The target is a YdhG-like domain-containing protein from Lactobacillales, possibly a single domain of it: MNTFTEFISAIEDPKHRARVEEVLTWVSETFPQLKTRIAWNQPMFTDHGTFIVGFSISKKHMAFTPEEAGISHFEDDLKAAKIDHTKGIVRMPWDQPFNYELLKQMIEFNIQDKAKIDKFWRPVKRT

The starting binder is a nanobody (VHH): EVQLVESGGGLVQAGGSLRLSCAASGFSFDYYAVTWYRQAPGKEREWVAAIKFLGGTEYADSVKGRFTISRDNSKNTVYLQMNSLKPEDTAVYYCNVEILEGEETTSDYWGQGTQVTVSS

Predicted structure:
Amino acid sequence: MNTFTEFISAIEDPKHRARVEEVLTWVSETFPQLKTRIAWNQPMFTDHGTFIVGFSISKKHMAFTPEEAGISHFEDDLKAAKIDHTKGIVRMPWDQPFNYELLKQMIEFNIQDKAKIDKFWRPVKRT
Amino acid sequence: EVQLVESGGGLVQAGGSLRLSCAASGFSFDYYAVTWYRQAPGKEREWVAAIKFLGGTEYADSVKGRFTISRDNSKNTVYLQMNSLKPEDTAVYYCNVEILEGEETTSDYWGQGTQVTVSS
């Protein structure tokens, strides 16, 4: 059974495990309308069948993505706060407080921006 | 349409190196899992290495320490660096992409493969 409980219990470092449980629980409680999914051994939250946010971990950080559009929308805020990110991933080091306000804003943005999207992902831009 | 093109195969002596590429169009690798498989003549296709959409990597025991999977976001391309090649690595190598299309719906896409031949 691929659940958030199984994902959390597989985390070896107890401090990382506790942080991940806290963050994922916070999302569920703050946004109870979101559904949960595990794909590729990574926890995800969805709304009406569309991707809202996904999480992963590494030795150095917990990471999440609101898709590229979510990061692009908050690019100035990310730079001003010196938050480590790529165009597709935000990185939250284990040794720093988790930025719940940023996570909240990105989730709220995606819920609203994707309210009429019926595909799992945003459409891919063509170049 | 989603398209995958593998390249970089060839003939190489044992102990040598090759770098395979899986170039994608119609989607971004940032949001999908990419997996390399291989199939030797007369054998079933076997899982080799994967890179997850948030950056994690996994390797089959038979290639761990010798192969490295990586991603170049600017080129929408996934690489498989193969070092210390052995004759048992001889196979057609395929990249596979899984696409999440709905709440429980998943689709698979496969490239046509690239031949790797390791001579002793």
């Amino acid at each position: 059974m691929n659940t958030f409980t199984e994902f959390i219990s597989a985390i070896e470092d107890p401090k990382h495990r506790a942080r991940v449980e806290e963050v994922l629980t916070w999302v569920s409680e703050t946004f109870p309308q979101l559904k949960t999914r595990i794909a590729w051994n990574q926890p995800m939250f969805t709304d009406h069948g569309t991707f809202i946010v996904g999480f992963s971990i590494s030795k150095k950080h917990m990471a999440f993505t609101p898709e590229e559009a979510g990061i692009s929308h908050f690019e100035d805020d990310l730079k001003a706060a010196k938050i480590d990110h790529t165009k597709g991933i935000v990185r939250m080091p284990w040794d720093q407080p988790f930025n719940y306000e940023l996570l909240k804003q990105m989730i709220e943005f995606n819920i609203q921006d994707k309210a009429k999207i019926d595909k799992f992902w945003r459409p891919v831009k063509r170049t | 349409e989603v398209q995958l093109v593998e390249s970089g195969g060839g003939l190489v002596q044992a102990g040598g190196s090759l770098r395979l590429s899986c170039a994608a169009s119609g989607f971004s690798f940032d949001y999908y899992a990419v997996t390399w498989y291989r199939q030797a003549p007369g054998k079933e296709r076997e899982w080799v290495a994967a890179i997850k959409f948030l950056g994690g990597t996994e390797y089959a025991d038979s290639v761990k320490g010798r192969f490295t999977i990586s991603r170049d976001n600017s080129k929408n391309t996934v690489y498989l660096q193969m070092n210390s090649l052995k004759p048992e690595d001889t196979a057609v190598y395929y990249c596979n992409v899984e696409i999440l299309e709905g709440e429980e719906t998943t689709s698979d896409y496969w490239g046509q493969g690239t031949q790797v031949t390791v001579s002793s």

The site centres on target strands bearing Lys35, Arg37, Gln42, Met44, Phe51 and Thr65, with loops supplying Trp40, Ile89, Phe120 and Trp121. All three nanobody binding loops, CDR1 to CDR3, reach it. Numbering runs sequentially along each chain rather than by an antibody scheme, and every substitution is in the binder. All structures and binding outcomes here are computed predictions, not assay measurements.

## Design 1: Glu103Gly

Q: I'm worried Glu103Gly might wreck binding. Should I be?

A: Yes, binding is predicted to worsen. Glu103 in CDR3 forms a salt bridge with the target's Lys35 and a backbone hydrogen bond to its Arg37. Glycine cannot supply the charge, which may be why this design has no reliable placement. The starting design remains the running best.

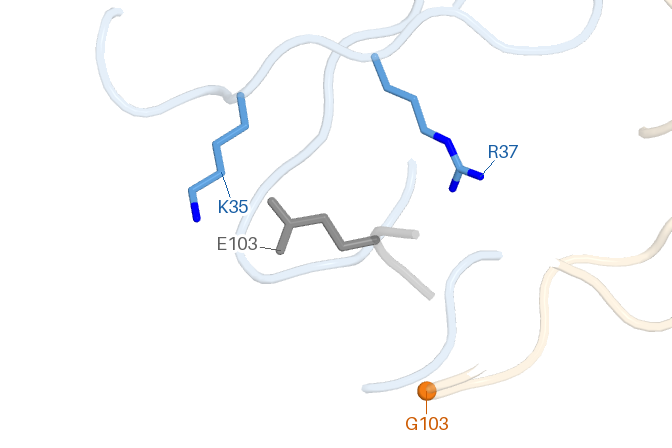
Glu103Gly, laid onto the earlier pose near target Lys35 and Arg37, with the old side chain gray, the new orange and target residues blue. Dashes in these pictures mark polar contacts in a single prediction; the description keeps to bonds found in a majority of the models.

## Design 2: Glu104Gly

Q: If the binder carried Glu104Gly, would it bind more strongly?

A: No, it is predicted to weaken, and its pose becomes uncertain. Glu104 in CDR3 only grazes the target's Arg37, so direct contacts explain little. Losing a negative charge near that arginine, or loosening the loop, could matter. We keep Glu104.

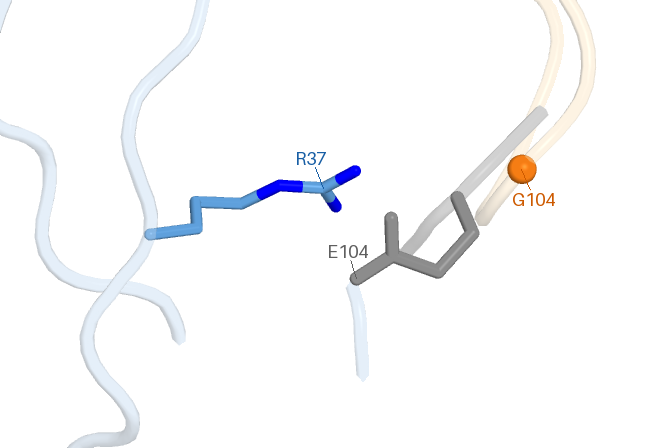
Glu104Gly beside target Arg37.

## Design 3: Lys52Phe + Gly56Val

Q: Can you help me understand how Lys52Phe + Gly56Val affects recognition of the target?

A: Predicted recognition improves. In CDR2, Lys52 lay against the target's Gln42, whereas Phe52 rests on its Trp40, a natural partner for an aromatic ring. Binder Gly56 had no lasting contact, and valine just brushes target Gln42 and Ser56. We cannot divide the credit, and both substitutions enter the running best.

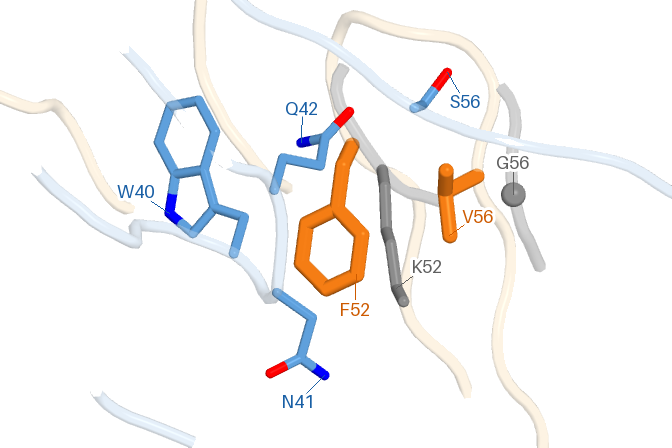
Lys52Phe + Gly56Val with target Trp40, Gln42 and Ser56.

## Design 4: Gly102Tyr

Q: Could Gly102Tyr give the binder a tighter hold?

A: No, the predicted hold is far looser, with no dependable pose. Gly102 in CDR3 hydrogen-bonds through its backbone to the target's Arg37. Glycine permits backbone shapes that other residues resist, so tyrosine may disturb that arrangement. Gly102 stays.

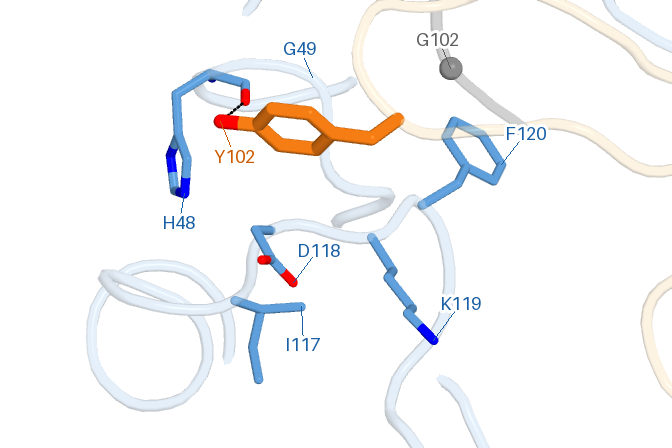
Gly102Tyr near target His48, Gly49, Asp118 and Lys119.

## Design 5: Phe29Leu + Ala33Ile

Q: Should I worry that Phe29Leu + Ala33Ile might wreck binding?

A: Yes, predicted binding is much worse, and the binder cannot be placed reliably. These CDR1 residues meet target tryptophans: Phe29 lies against Trp121, and Ala33 against Trp40. Leucine gives up an aromatic face and isoleucine may crowd a snug spot, but either could be responsible. Neither is kept.

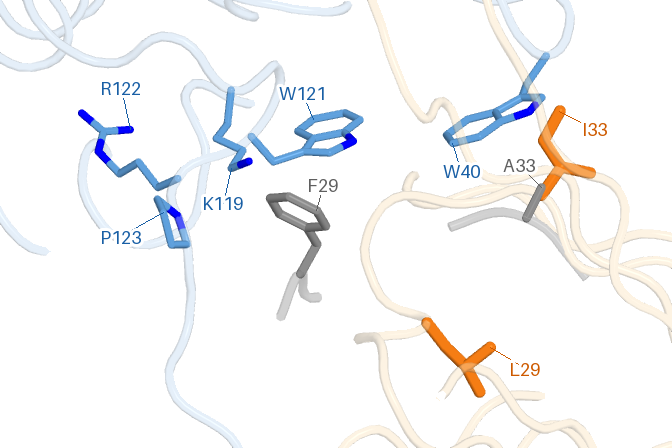
Phe29Leu + Ala33Ile, laid onto the earlier pose near target Trp40 and Trp121.

## Design 6: Ser28Asp

Q: With Ser28Asp, would binding get stronger?

A: No, it is expected to weaken greatly, and no clear pose emerges. Ser28 in CDR1 shares a backbone-to-backbone hydrogen bond with the target's Val124. Aspartate could in principle make the same bond, so the contact alone does not explain the loss. Ser28 stays.

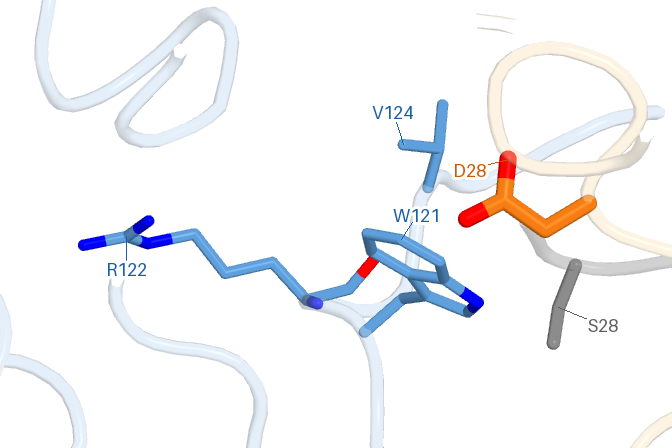
Ser28Asp, laid onto the earlier pose near target Trp121, Arg122 and Val124.

## Design 7: Asp30Phe + Tyr31Lys

Q: What does Asp30Phe + Tyr31Lys do to recognition?

A: Predicted recognition suffers badly, leaving the pose unresolved. In CDR1, Asp30 sits near the target's like-charged Glu68, but also touches its Val124 and forms a salt bridge with its Arg126. Tyr31 lies against target Glu67 and Trp121 and hydrogen-bonds to the Glu68 backbone. Losing the salt bridge, the tyrosine or both may outweigh any relief from repulsion. The pair is dropped.

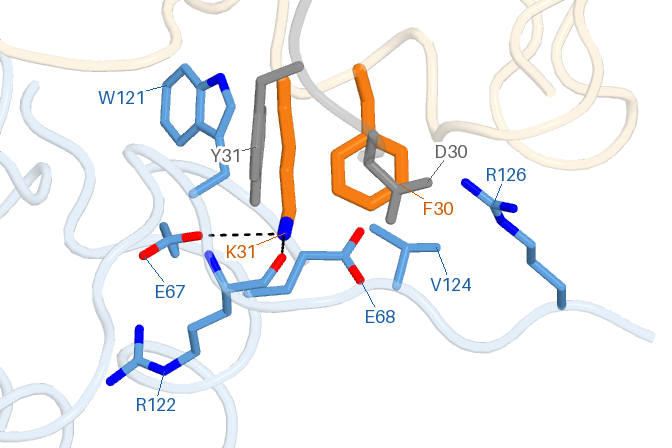
Asp30Phe + Tyr31Lys with target Glu67, Glu68, Trp121, Val124 and Arg126.

## Design 8: Glu103Gly with the new CDR2

Q: Could Glu103Gly tighten the hold now that CDR2 has changed?

A: No, the modelled hold is looser. Here Glu103 pairs with target Lys35 and also nestles against Thr46 and Gly49, hydrogen-bonding to both. Glycine keeps only the backbone bond to target Arg37, and binder Leu100 and Gly102 lose their contacts with that arginine, although Tyr31 gains one with target Val124. The glutamate seems to anchor its loop, and we keep it.

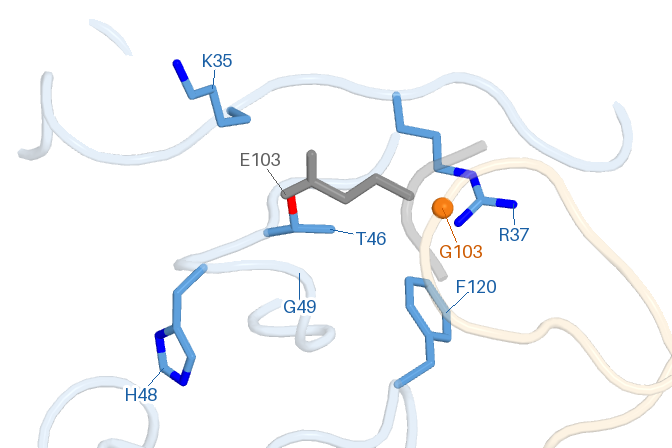
Glu103Gly with target Lys35, Arg37, Thr46 and Gly49.

## Design 9: Glu104Met

Q: I'm concerned Glu104Met might spoil binding. Is that justified?

A: Yes, binding is predicted to worsen sharply, with no trustworthy pose. The faint contact between Glu104 and the target's Arg37 hardly accounts for this. Methionine and glycine both remove the negative charge, however, which suggests that charge matters here. The running best is unchanged.

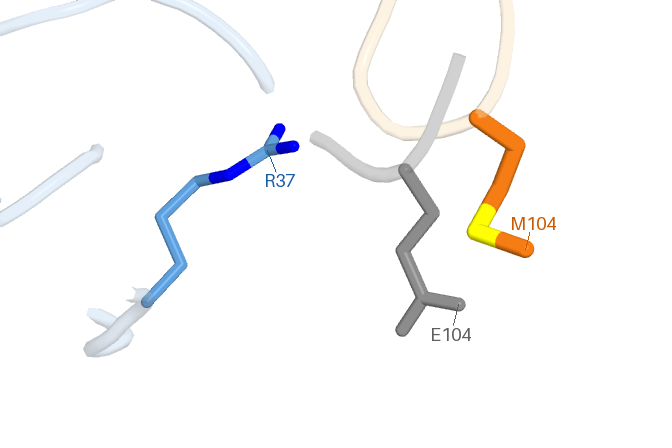
Glu104Met beside target Arg37.

## Design 10: Leu54Tyr + Gly102Tyr

Q: If the binder carried Leu54Tyr + Gly102Tyr, would it bind more strongly?

A: No, predicted binding weakens. Leu54 in CDR2 touches target Gln42, Phe55, Ser56, Thr65 and Ile89. Tyrosine hydrogen-bonds to Gln42 and keeps Thr65 and Ile89, but leaves Phe55 and Ser56. Tyr102 trades the bond to target Arg37 for one to the His48 backbone, and lies against His48, Gly49, Asp118 and Lys119.

Binder Tyr31 gains target Val124, but Tyr31, Leu100 and Glu103 lose hydrogen bonds to target Glu68, Trp121 and Arg37, respectively. The new contacts apparently fail to repay those lost. Neither substitution is kept.

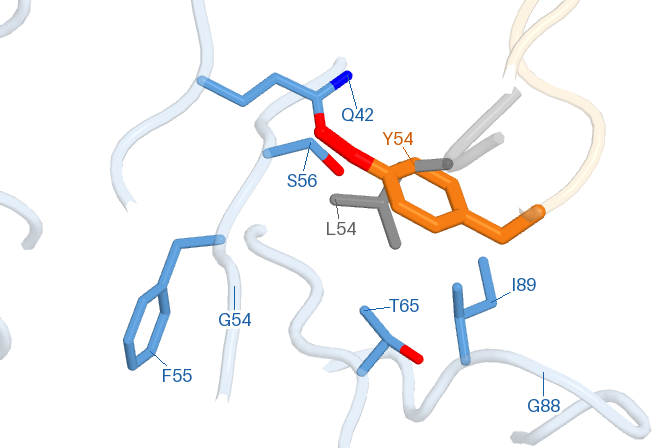
Leu54Tyr with target Gln42, Phe55, Ser56, Thr65 and Ile89.

## Design 11: Leu54Met

Q: How does Leu54Met affect recognition of the target?

A: Recognition is predicted to improve. Methionine gives up leucine's contact with target Gln42, retains Phe55, Ser56, Thr65 and Ile89, and reaches the target's Gly54, Ala63 and Phe64. Its flexible, unbranched chain probably follows these strands better than leucine or a rigid ring does. Met54 joins the running best.

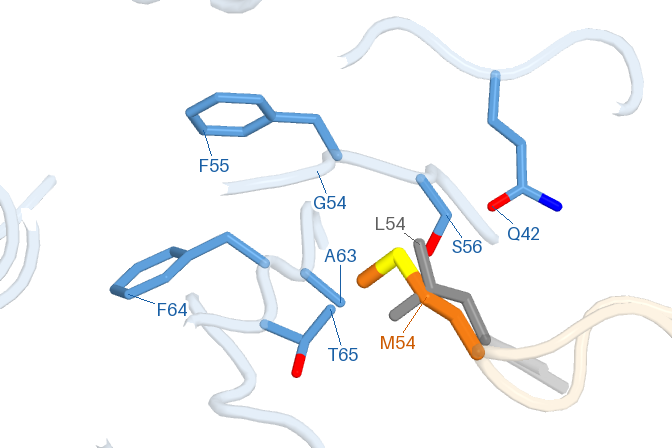
Leu54Met with target Gly54, Phe55, Ser56, Ala63, Phe64 and Thr65.

## Design 12: Glu101Tyr

Q: Could Glu101Tyr give a tighter hold?

A: No, the computed hold is much looser and the placement uncertain. Glu101 in CDR3 only skims the target's Phe120. A ring might seem a good partner for that residue, and the contacts do not reveal why it fares poorly. Glu101 stays.

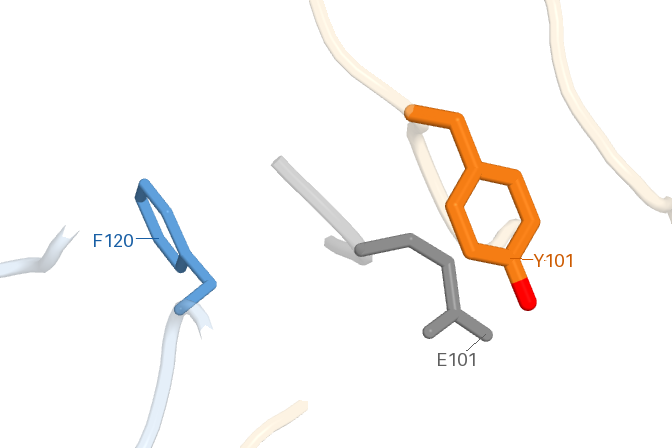
Glu101Tyr, laid onto the earlier pose beside target Phe120.

## Design 13: Leu100Thr

Q: I'm worried Leu100Thr might wreck binding. Should I be?

A: Yes, predicted binding falls steeply, and no convincing pose remains. Leu100 in CDR3 sits among target Ala39, Trp40, Met44, Phe120 and Trp121, with a backbone hydrogen bond to Trp121. Threonine is shorter and more polar, so it probably leaves this hydrophobic patch poorly covered. We keep leucine.

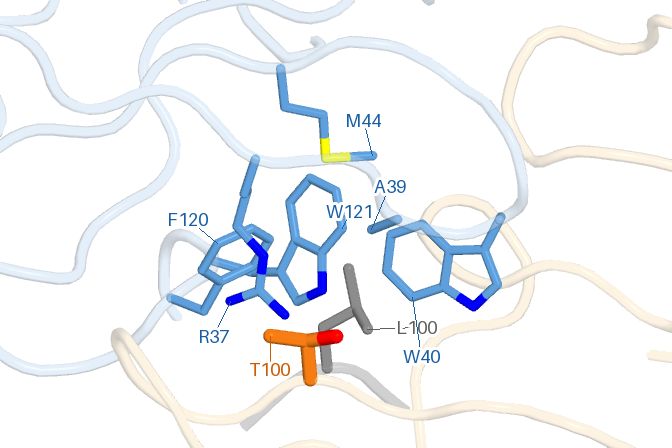
Leu100Thr with target Ala39, Trp40, Met44, Phe120 and Trp121.

## Design 14: Phe53Leu

Q: Would Phe53Leu make binding stronger?

A: Yes, it is predicted to become much stronger. Phe53 in CDR2 presses against target Trp40, Gln42, Met44, Phe51, Thr65 and Trp121. Leucine keeps Thr65 and the aromatic partners, loses Met44, and now meets Gln42 through a backbone hydrogen bond. The smaller side chain may let the loop settle into position for that bond. Leu53 enters the running best.

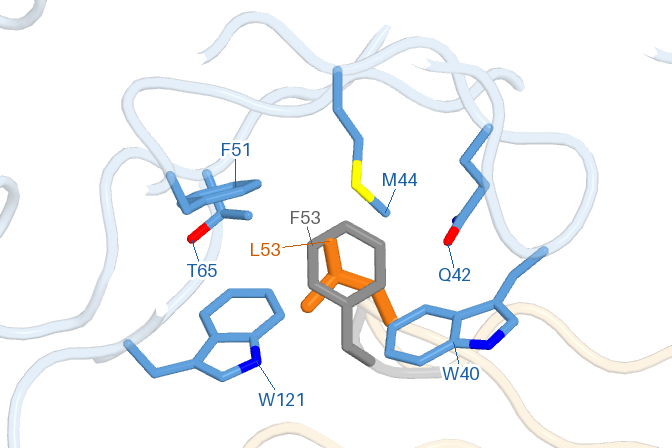
Phe53Leu with target Trp40, Gln42, Met44, Phe51, Thr65 and Trp121.

## Design 15: Glu104Asp

Q: Can you explain the effect of Glu104Asp on recognition?

A: Predicted recognition looks essentially the same. Aspartate, like glutamate, makes only glancing contact with the target's Arg37. Set beside glycine and methionine, this suggests that charge matters more than length at this position. With no gain, the running best keeps Glu104.

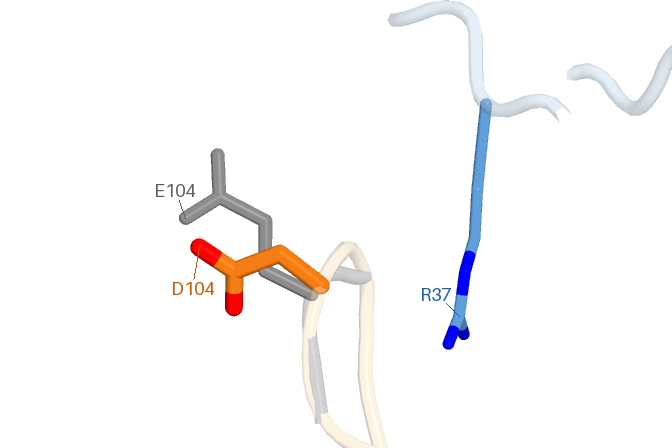
Glu104Asp beside target Arg37.

## Design 16: Tyr31Trp

Q: Might Tyr31Trp tighten the binder's hold?

A: No, a looser hold is predicted. Tryptophan preserves the contacts with target Glu67 and Trp121 and adds Gly88, but loses the hydrogen bond to the Glu68 backbone. Tyrosine's hydroxyl is probably worth more here than a larger ring. Tyr31 stays.

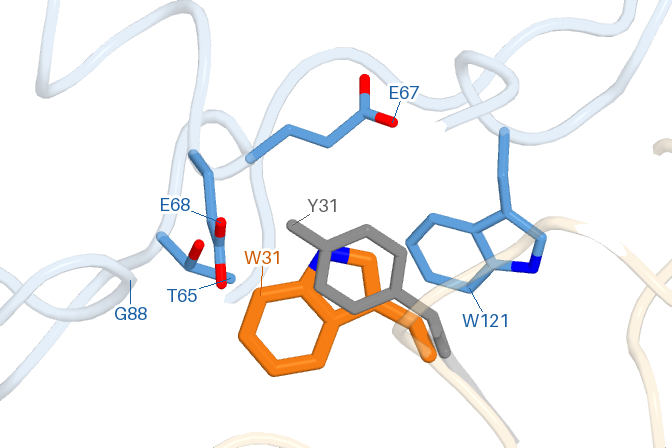
Tyr31Trp with target Glu67, Glu68, Gly88 and Trp121.

## Design 17: Ser28Asp + Glu104Asp

Q: Is there reason to fear that Ser28Asp + Glu104Asp harms binding?

A: Yes, binding is predicted to be far worse, and the pose is in doubt. Ser28 supplied the backbone bond to target Val124, while Glu104 hardly reached target Arg37. Glu104Asp alone is neutral and Ser28Asp alone fares badly in an earlier design, so Asp28 is the likely cause. Both are discarded.

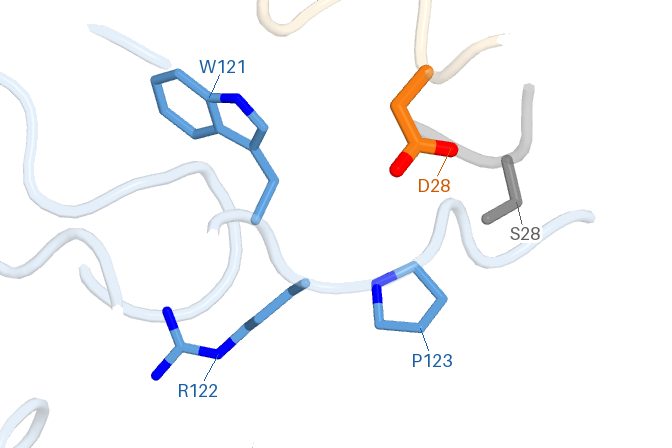
Ser28Asp, laid onto the earlier pose near target Trp121, Arg122 and Pro123.

## Design 18: Glu103Gln

Q: If the binder carried Glu103Gln, would it bind more strongly?

A: No, it is predicted to weaken greatly, with no settled pose. Glu103 engages target Lys35, Arg37, Thr46 and Gly49. Glutamine has a similar size and can hydrogen-bond, but cannot form the salt bridge to Lys35. This points to the charge, though it does not explain why the drop exceeds glycine's. Glu103 stays.

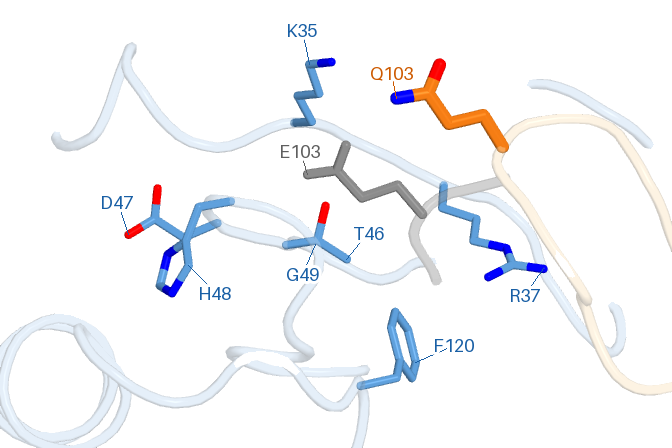
Glu103Gln, laid onto the earlier pose near target Lys35, Arg37, Thr46 and Gly49.

## What this target wants

The best design overall is design 14, carrying Lys52Phe + Phe53Leu + Leu54Met + Gly56Val. It is predicted to bind far better than the start, with a confidently modelled interface.

Its sequence is: EVQLVESGGGLVQAGGSLRLSCAASGFSFDYYAVTWYRQAPGKEREWVAAIFLMGVTEYADSVKGRFTISRDNSKNTVYLQMNSLKPEDTAVYYCNVEILEGEETTSDYWGQGTQVTVSS

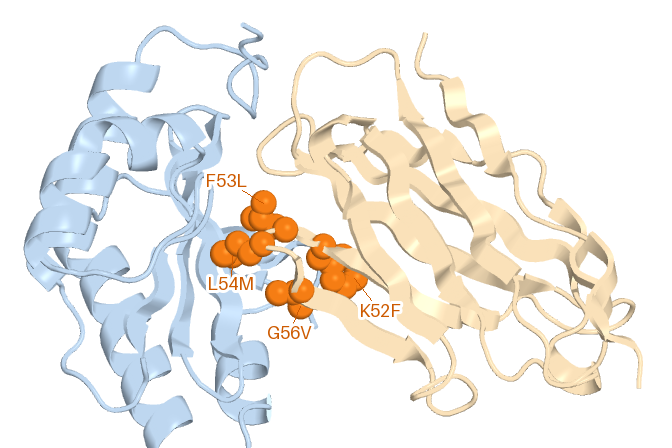
The final complex, with the target pale blue, the binder pale orange and the side chains that differ from the start as orange spheres.

The predictions favor a well-fitted hydrophobic centre. In CDR2, that means compact Leu53 against target Trp40, Phe51 and Trp121, and flexible Met54 along the strands bearing Phe55 and Thr65. Phe52, on target Trp40, is favored together with Val56. In CDR3, Leu100 covers the patch around target Met44 and Phe120, while Glu98, never varied, hydrogen-bonds to Trp40.

Around this centre, they favor precise polar contacts: negatively charged Glu103 for target Lys35, Gly102 for the backbone bond to Arg37, and either acidic residue at binder position 104. In CDR1, they favor Ser28 beside target Val124 and Tyr31 for its bond to the Glu68 backbone. Phe29, Asp30 and Ala33, changed only in pairs, are safest retained.

The predictions argue against neutralising binder positions 103 or 104, placing aspartate at 28 or threonine at 100, and introducing large rings at 101 or 102 or a larger one at 31. On this surface, fit and preserved hydrogen bonds appear to count for more than added bulk.